# Mutations in an antibody Fv against the nucleoid protein H-NS

Target, H-NS from Betaproteobacteria: MDLSKLDFAGLQNLKADVEAEMKRREQEERTKAKKQIMELARTYGLNLEEVLTKVSAGSARKSAEAKFRHPSRPDITWSGRGRKPAWVQEHLDGGGALQDLAI

Starting Fv, heavy chain (HC) and light chain (LC) variable domains: VH: QVQLVQSGAEVKKPGASVKVSCKASGYTLTKHAKHWVRQAPGQGLEWMGRIGLEAYQLKYAPRLQDRVTMTRDTSTSTVYMELSSLRSEDTAVYYCARLTSTGRGGGGYWGQGTTVTVSS VL: DVVMTQSPLSLPVTLGQPASISCKSSQSVTFNDGNIFLNWFQQRPGQSPRRLIYEGSSRDSGVPDRFSGSGSGTDFTLKISRVEAEDVGVYYCMQMLFSPLTFGQGTRLEIK

Predicted starting complex, target first:
């Protein structure tokens, strides 16, 4: 394709056609992927609705950023959201600054 | 009944060290960190650091960390603040206090203060 | 370090009139969940400080209800609705979100 042979209106039309074809192909790839996911779930006897719910919950939990760490138990963390853990409350009650516990 | 009682006034020369004690009475004060705060004559309050029961609860103000040492004697419920290489600008009233960001434990408690005078 | 800036530094007030003290921090002392790490202290002449307000607006036990705290983020206010003679002293704000803990310069309240 020799782009130098197109005027500006021709370039705009070509761009629109390319974008439309890309969108159409994206839809086709999504449909194929969806069918493959359904086939795998059927093959292994999985409840697709339960698996997707569990994966979404796990992804949400994995994406939550831990912002604070227990001072003596490094595997215990807190995102800084929701109810304060007892160990954070104890630190504050003892006169510690919250950001002393920051990761 | 719940009190923080500090040692008496001290007069020191420049270059010396001073060690101030703070004795806690009452069950809740013995388990909480103690903070040291000083106040130069006619000036505001400066946080110096804190010491608690656990090692991780020891924290010094960065401006003083090279000269301040805080220690604890759990058998007497007493904490100590030692400031070395004294200068005239270290002349102040030194307070020990229980400080908290919360309302639990009945607010804060402050010792009566210890005047340290550094003069040549 | 978080710088706490109080205004005014000197506050002459007529007995029975309201008083208002501003405290501004160089960075937020309100955490993402709305928790406020801002205390107010009163130091009467010749005495140790005492806490009046914690968590920005909560009064300690035994603090008269004429004292109230408000604000969030970086801007905080202590108000006394009707100043009494016993209110003479210096008032300090203090933040406890970050170490080192830092105080404002103090506001000296006097009866004129």
């Amino acid at each position: 394709m020799d782009l130098s042979k197109l005027d500006f209106a021709g370039l705009q039309n070509l761009k629109a056609d390319v974008e439309a074809e890309m969108k159409r192909r994206e839809q086709e790839e999504r449909t194929k992927a969806k069918k493959q996911i359904m086939e795998l779930a059927r093959t292994y006897g999985l409840n697709l609705e339960e698996v997707l719910t569990k994966v979404s919950a796990g992804s949400a939990r994995k994406s939550a950023e831990a912002k604070f760490r227990h001072p003596s138990r490094p595997d215990i963390t807190w995102s800084g959201r929701g109810r304060k853990p007892a160990w954070v409350q104890e630190h504050l009650d003892g006169g510690g600054a919250l950001q002393d516990l920051a990761i | 009944q719940v009190q923080l009682v500090q040692s008496g006034a001290e007069v020191k020369k420049p270059g010396a060290s001073v060690k101030v004690s703070c004795k806690a009475s009452g069950y809740t004060l013995t388990k909480h960190a103690k903070h040291w705060v000083r106040q130069a004559p006619g000036q505001g309050l400066e946080w110096m650091g804190r010491i608690g029961l656990e090692a991780y609860q020891l924290k010094y103000a960065p401006r003083l960390q090279d000269r301040v040492t805080m220690t604890r004697d759990t058998s007497t419920s007493t904490v100590y603040m030692e400031l070395s290489s004294l200068r005239s600008e270290d002349t102040a009233v030194y307070y020990c206090a229980r400080l908290t960001s919360t309302g639990r434990g009945g607010g804060g408690y402050w010792g009566q203060g210890t005047t340290v005078t550094v003069s040549s | 370090d978080v710088v706490m800036t109080q205004s005014p530094l000197s506050l002459p007030v007529t007995l029975g009139q309201p008083a208002s003290i501003s405290c501004k921090s160089s960075q937020s002392v309100t955490f993402n969940d709305g928790n406020i790490f801002l205390n107010w202290f009163q130091q009467r002449p010749g005495q140790s400080p005492r806490r009046l307000i914690y968590e920005g607006s909560s009064r300690d036990s035994g603090v008269p209800d004429r004292f109230s705290g408000s604000g969030s983020g970086t801007d905080f206010t202590l108000k006394i609705s009707r100043v009494e003679a016993e209110d003479v002293g210096v008032y300090y704000c203090m933040q406890m979100l970050f170490s080192p803990l830092t105080f404002g310069q103090g506001t000296r309240l006097e009866i004129k």

The site centred on target residues 92 to 100, where a loop of G95, G96 and A97 joined two helical stretches. HC T102 and R104 met the target's L92/D93 end, while HC R50 and LC residues 97 to 99 met its L98/Q99/D100 end. LC F31 and HC Y56 reached neighbouring target loops. Numbering is sequential along each chain and follows no antibody scheme.

All structures and binding effects were computed with a structure prediction model, and none was measured. Each mutant was built on, and compared with, the best design so far, called the template.

## Target D100 and the patch around W78

With R to H at HC position 50, predicted binding went down. In the template, this CDR-H2 arginine formed a salt bridge with target D100. The mutant could not be placed reliably on the target, but histidine, being shorter and mostly uncharged, probably could not maintain that pairing.

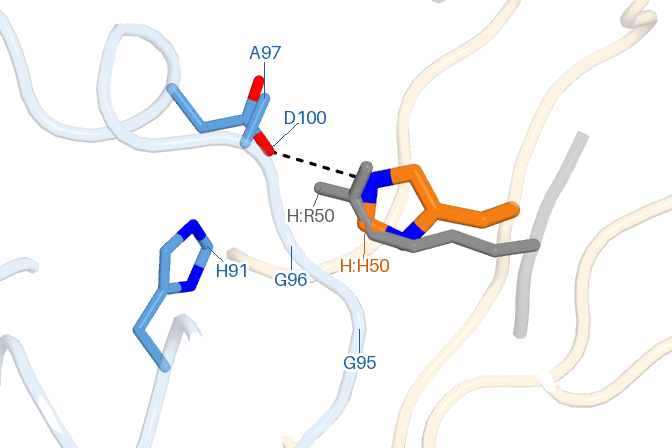
R to H at HC position 50, with the old side chain in gray, the new one in orange and target H91, G95, G96, A97 and D100 in blue. Only one of the repeated predictions is pictured each time, with dashes for its possible hydrogen bonds; some don't hold up in repeat predictions, and the text doesn't count them.

The mutant with F to L at LC position 31 was expected to bind more weakly than the template. The CDR-L1 phenylalanine had nestled among target F68, W78, G80 and L98. Leucine's contacts remained uncertain. It is also hydrophobic, so this partly aromatic patch may have needed the size and flat face of a ring.

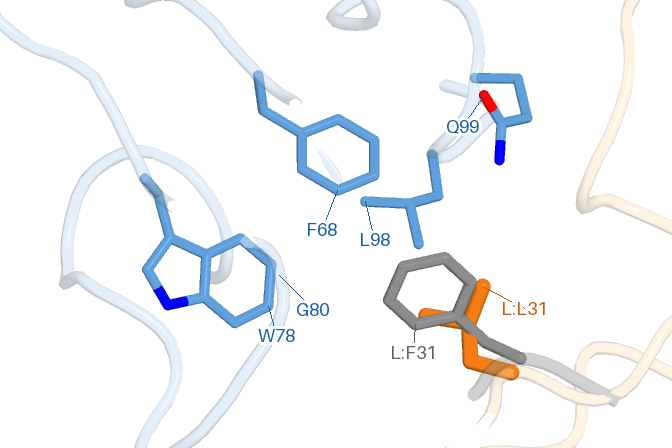
F to L at LC position 31, with the mutant laid onto the template's pose beside target F68, W78, G80 and L98.

What S to E at LC position 99 did, basically, was reduce predicted binding. The CDR-L3 serine had hydrogen-bonded to target D100. No dependable structure emerged for the mutant, though a larger, negatively charged side chain would plausibly have crowded or repelled that aspartate.

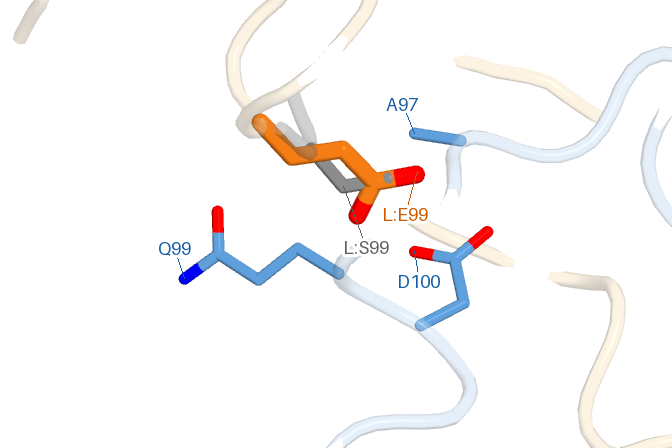
S to E at LC position 99, near target A97, Q99 and D100.

In the model, V in place of R at HC position 50 appeared to leave the Fv worse at binding the target. Its binding geometry was unresolved. Valine has neither the reach nor the charge for a salt bridge to target D100, suggesting the same explanation as for histidine.

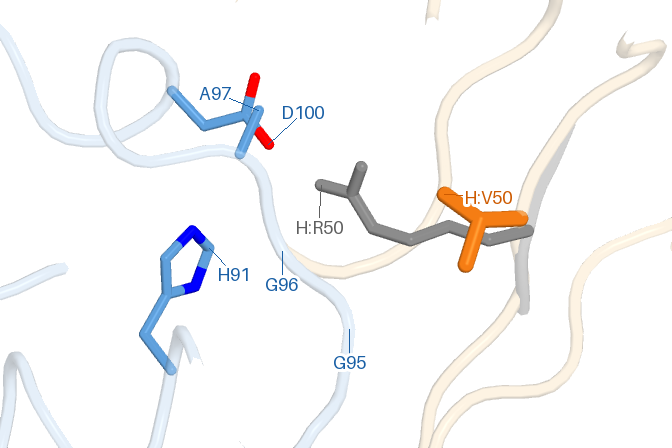
R to V at HC position 50, with the mutant laid onto the template's pose near target H91, G95, G96, A97 and D100.

## The HC loops along target L92 to G96 and P71

After S to L at HC position 101, the modelled grip on the target was looser than before. This CDR-H3 serine had only grazed target L92. Although two leucines can pack well together, the mutant gave no trustworthy arrangement, and the serine's faint contact did not explain the loss.

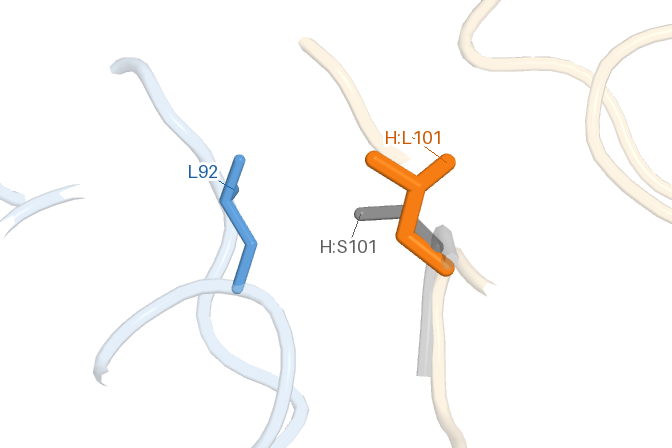
S to L at HC position 101, beside target L92.

The predicted effect of H to Q at HC position 32 was stronger binding. The CDR-H1 histidine had made only marginal contact with target D93 and G94, whereas glutamine hydrogen-bonded to the D93 backbone. Its flexible amide may have reached the end of this helix more easily than the rigid ring. This mutant became the template.

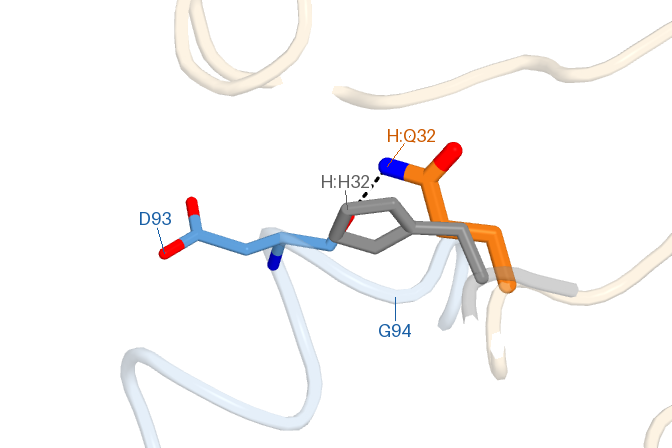
H to Q at HC position 32, beside target D93 and G94.

With Y to L at HC position 56, computed binding went down. Both side chains rested against target P71, so the contact survived in some form. Aromatic rings often stack favorably on proline, and the smaller, branched leucine may have offered a poorer surface.

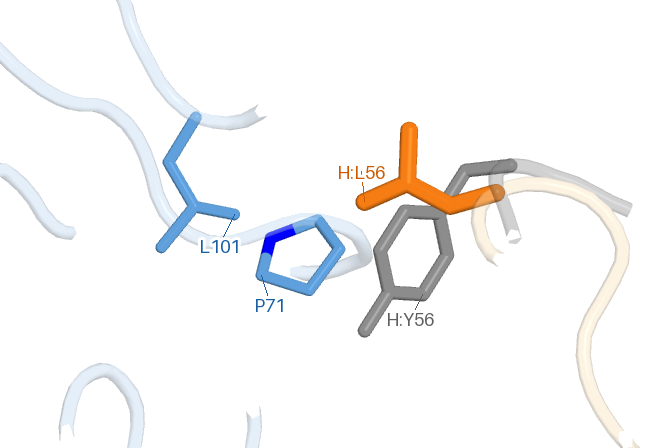
Y to L at HC position 56, with the template laid onto the mutant's pose near target P71 and L101.

The mutant with R to F at HC position 50 was predicted to bind more weakly than the template. Phenylalanine lay against target G96, and the salt bridge to target D100 was gone. The Fv shifted, losing the hydrogen bonds from LC S99 to target D100 and from HC H35 to the target G95 backbone. HC H35 now leaned on that glycine, and HC T100 gained hydrogen bonds to the backbone of target L92 and D93, apparently without compensating. Histidine, valine and phenylalanine all pointed to a need for arginine's reach and charge.

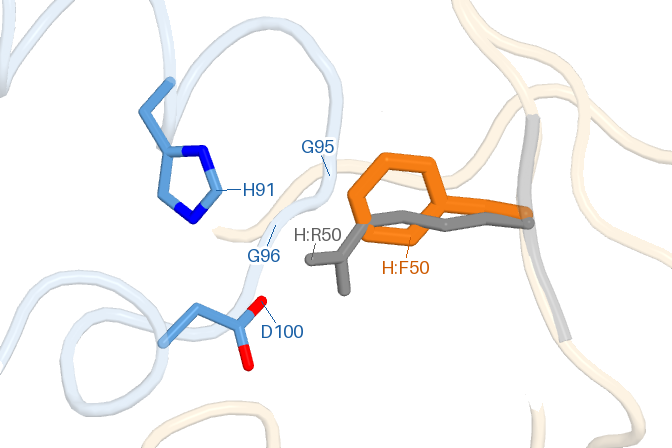
R to F at HC position 50, with the template laid onto the mutant's pose near target H91, G95, G96 and D100.

What L to D at HC position 99 did was reduce predicted binding sharply. The leucine had only brushed target G95, and the mutant's placement was uncertain, so direct contacts did not account for so large a drop. A charge at the base of CDR-H3 may have disturbed the packing that supports the loop.

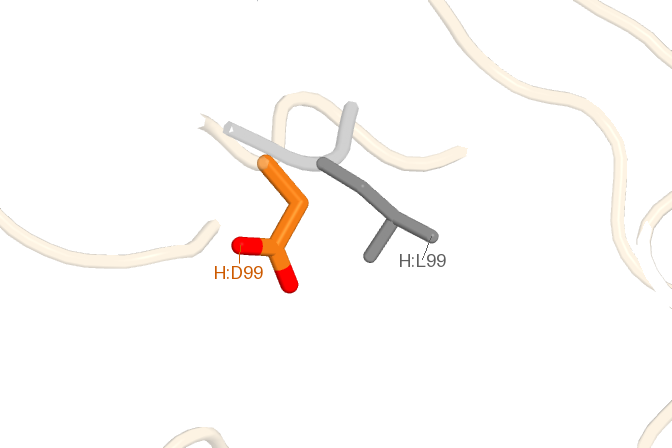
L to D at HC position 99, with no target residue close enough to be drawn.

In the model, T to Y at HC position 100 appeared to make the Fv a poorer binder. Like threonine, tyrosine only skimmed target L92, D93 and G95. The Fv moved, however, and LC L97 lost a backbone hydrogen bond with target L98. The added bulk seemed to disturb the fit elsewhere while gaining nothing locally.

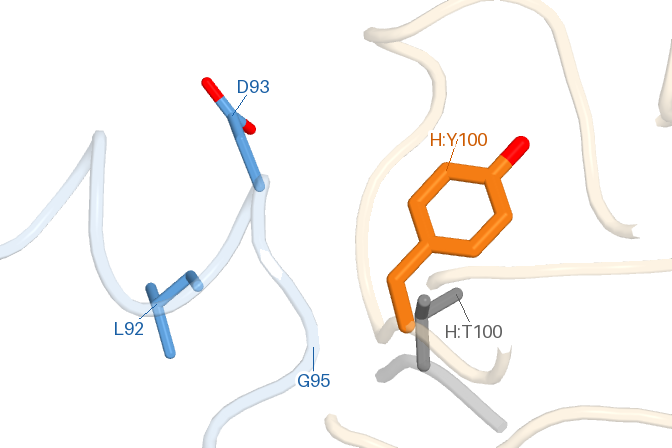
T to Y at HC position 100, near target L92, D93 and G95.

## The LC loops at target Q99 and K84

After F to L at LC position 98, the predicted grip was far looser than before. The CDR-L3 phenylalanine had pressed against target Q99, and the mutant could not be positioned with any certainty. The ring may have covered that glutamine, or braced its own loop, in a way leucine could not.

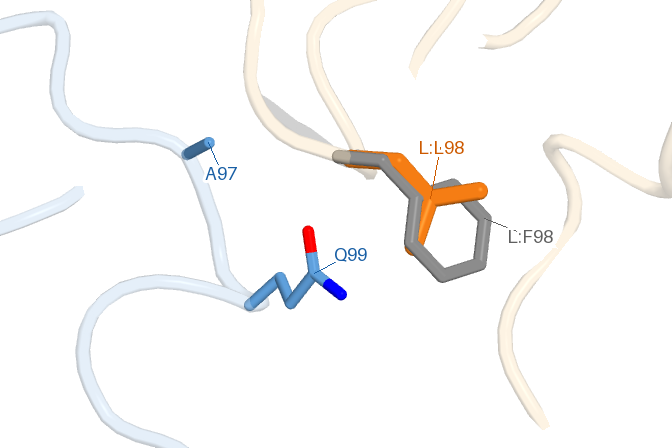
F to L at LC position 98, beside target A97 and Q99.

The computed effect of N to S at LC position 35 was that binding got stronger. Asparagine had scarcely reached target K84, while serine hydrogen-bonded to it as the Fv settled into a new position. The smaller side chain perhaps let CDR-L1 approach the lysine more comfortably. The mutation joined HC Q32 in the template.

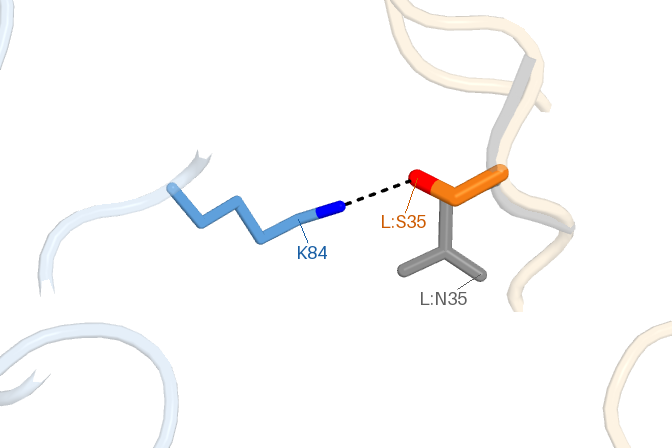
N to S at LC position 35, with the earlier Fv laid onto the mutant's pose beside target K84.

With S to Q at LC position 35, modelled binding went down. Glutamine also hydrogen-bonded to target K84, but the pose changed, so having that bond was evidently not enough. Serine had now outranked both amides, consistent with a preference for a short polar side chain.

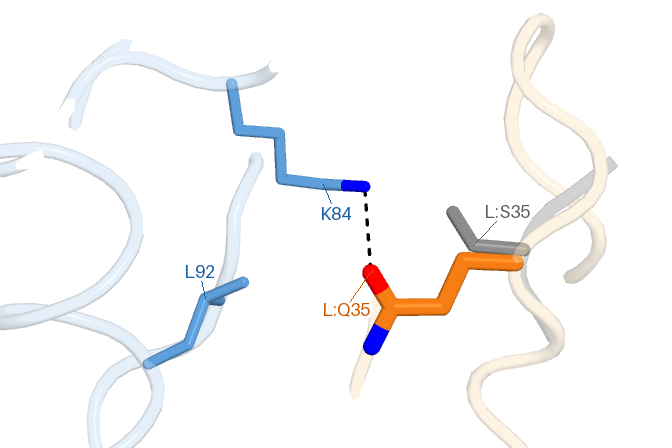
S to Q at LC position 35, with the template laid onto the mutant's pose near target K84 and L92.

## CDR-H3 and CDR-L3 against the target helices

The mutant with T to Y at HC position 102 was expected to bind far more weakly than the template. Threonine had sat against target L92 and hydrogen-bonded to D93. Tyrosine kept these interactions, adding packing against target Q89 and D93 and hydrogen bonds to Q89 and the D93 backbone.

The cost seemed to lie elsewhere. HC A33 traded its backbone hydrogen bond with target G94 for simple packing. HC H35 moved its hydrogen bond from the backbone of target G95 to that of G94 while resting on G95, and HC R104 stopped packing against target D93. A richer set of local contacts had apparently disrupted the neighbouring ones.

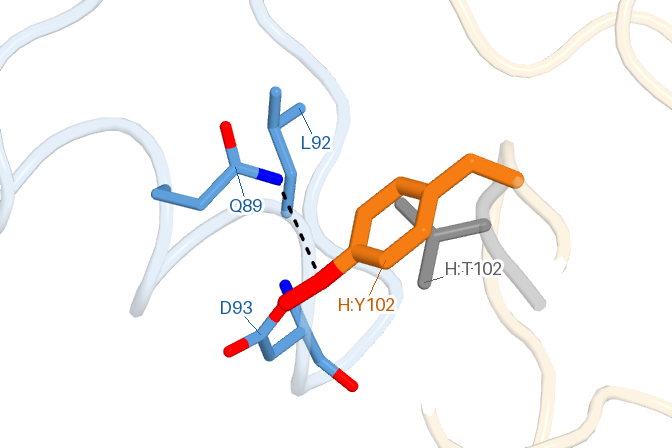
T to Y at HC position 102, beside target Q89, L92 and D93.

What L to Y at LC position 97 did, basically, was boost predicted binding. Tyrosine retained leucine's packing and backbone hydrogen bonds with target L98 and Q99, and added a hydrogen bond to Q99. Elsewhere, HC Y56 gained contact with target S72, and LC N32 hydrogen-bonded to the target G80 backbone. A ring with a polar tip probably suited this mixed nonpolar and polar surface. The mutation was carried forward with HC Q32 and LC S35.

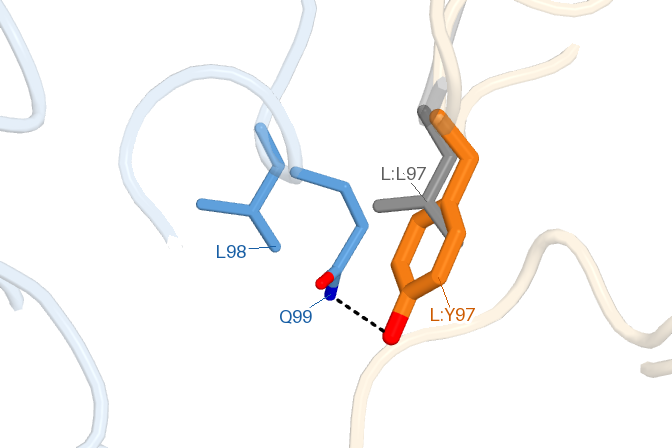
L to Y at LC position 97, with the earlier Fv laid onto the mutant's pose beside target L98 and Q99.

Modelled on this updated template, T to Y at HC position 102 appeared to leave the Fv worse at binding. Tyrosine preserved threonine's contacts and also lay against target D93, but the Fv shifted. HC A33 and H35 rearranged as before, and HC Q32 lost its hydrogen bond to the target D93 backbone. In both backgrounds, the large ring seemed to put CDR-H1 out of register with the target's backbone.

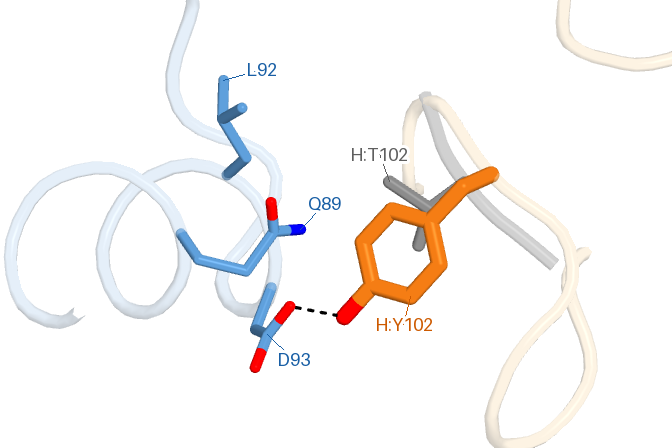
T to Y at HC position 102, with the template laid onto the mutant's pose near target Q89, L92 and D93.

After R to H at HC position 104, the computed grip was about as tight as before. Histidine stayed against target D93 but lacked arginine's salt bridge to it. This charge pair therefore seemed less important than the one at HC position 50. The template kept its arginine.

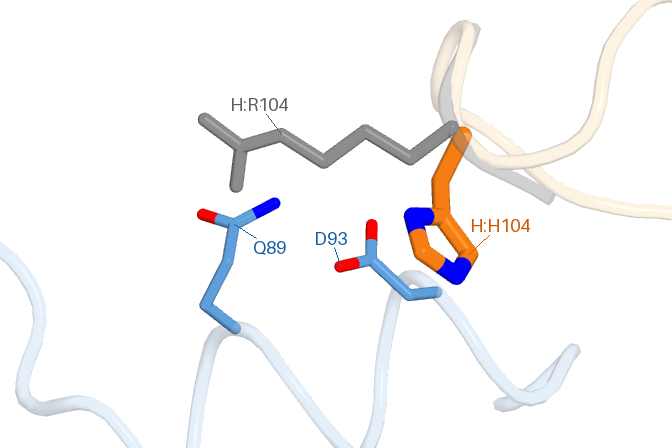
R to H at HC position 104, near target Q89 and D93.

The predicted effect of S to R at LC position 99 was weaker binding. Arginine replaced serine's hydrogen bond to target D100 with a salt bridge, but the Fv was displaced, and HC Q32 and A33 lost their hydrogen bonds to the backbone of target D93 and G94. Since glutamate had also ranked below serine, small size probably mattered more here than charge.

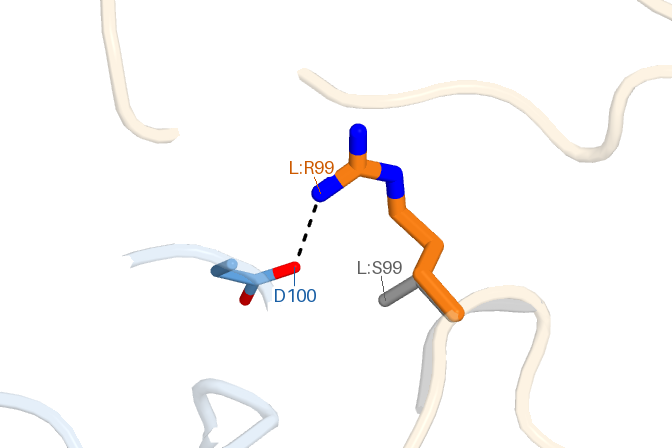
S to R at LC position 99, with the template laid onto the mutant's pose beside target D100.

## The whole interface

The best design combined H to Q at HC position 32, N to S at LC position 35 and L to Y at LC position 97. Its predicted binding was far better than that of the starting Fv, and its interface was modelled with moderate confidence.

Final Fv: VH: QVQLVQSGAEVKKPGASVKVSCKASGYTLTKQAKHWVRQAPGQGLEWMGRIGLEAYQLKYAPRLQDRVTMTRDTSTSTVYMELSSLRSEDTAVYYCARLTSTGRGGGGYWGQGTTVTVSS VL: DVVMTQSPLSLPVTLGQPASISCKSSQSVTFNDGSIFLNWFQQRPGQSPRRLIYEGSSRDSGVPDRFSGSGSGTDFTLKISRVEAEDVGVYYCMQMYFSPLTFGQGTRLEIK

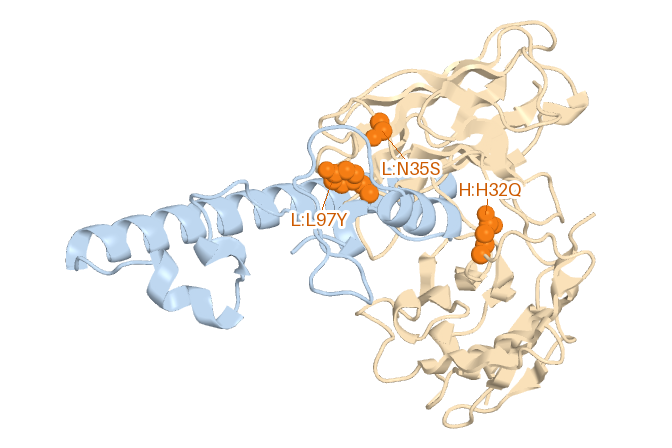
The final complex, with the target in pale blue, the Fv in pale orange and the side chains that differ from the start as orange spheres.

At target D100, the predictions favored a long, positive side chain at HC 50 together with a small hydroxyl at LC 99. They favored aromatic rings over leucine at LC 31 against the target's F68/W78 patch, at HC 56 against target P71, and at LC 97 and 98 around target Q99. Along the backbone of target D93 to G95, they favored hydrogen bonds from HC Q32, A33 and H35, with a compact threonine nearby at HC 102. Target K84, which paired with LC D33 in the final model, was best met by a short polar residue at LC 35. HC 104 tolerated histidine in place of arginine.

The predictions argued against added bulk at HC 100 to 102, an acid in place of the leucine at HC 99, and long charged residues of either sign at LC 99. Overall, they favored new hydrogen bonds that left the existing ones intact, since extra contacts did not pay when the bonds to the target's backbone were disturbed.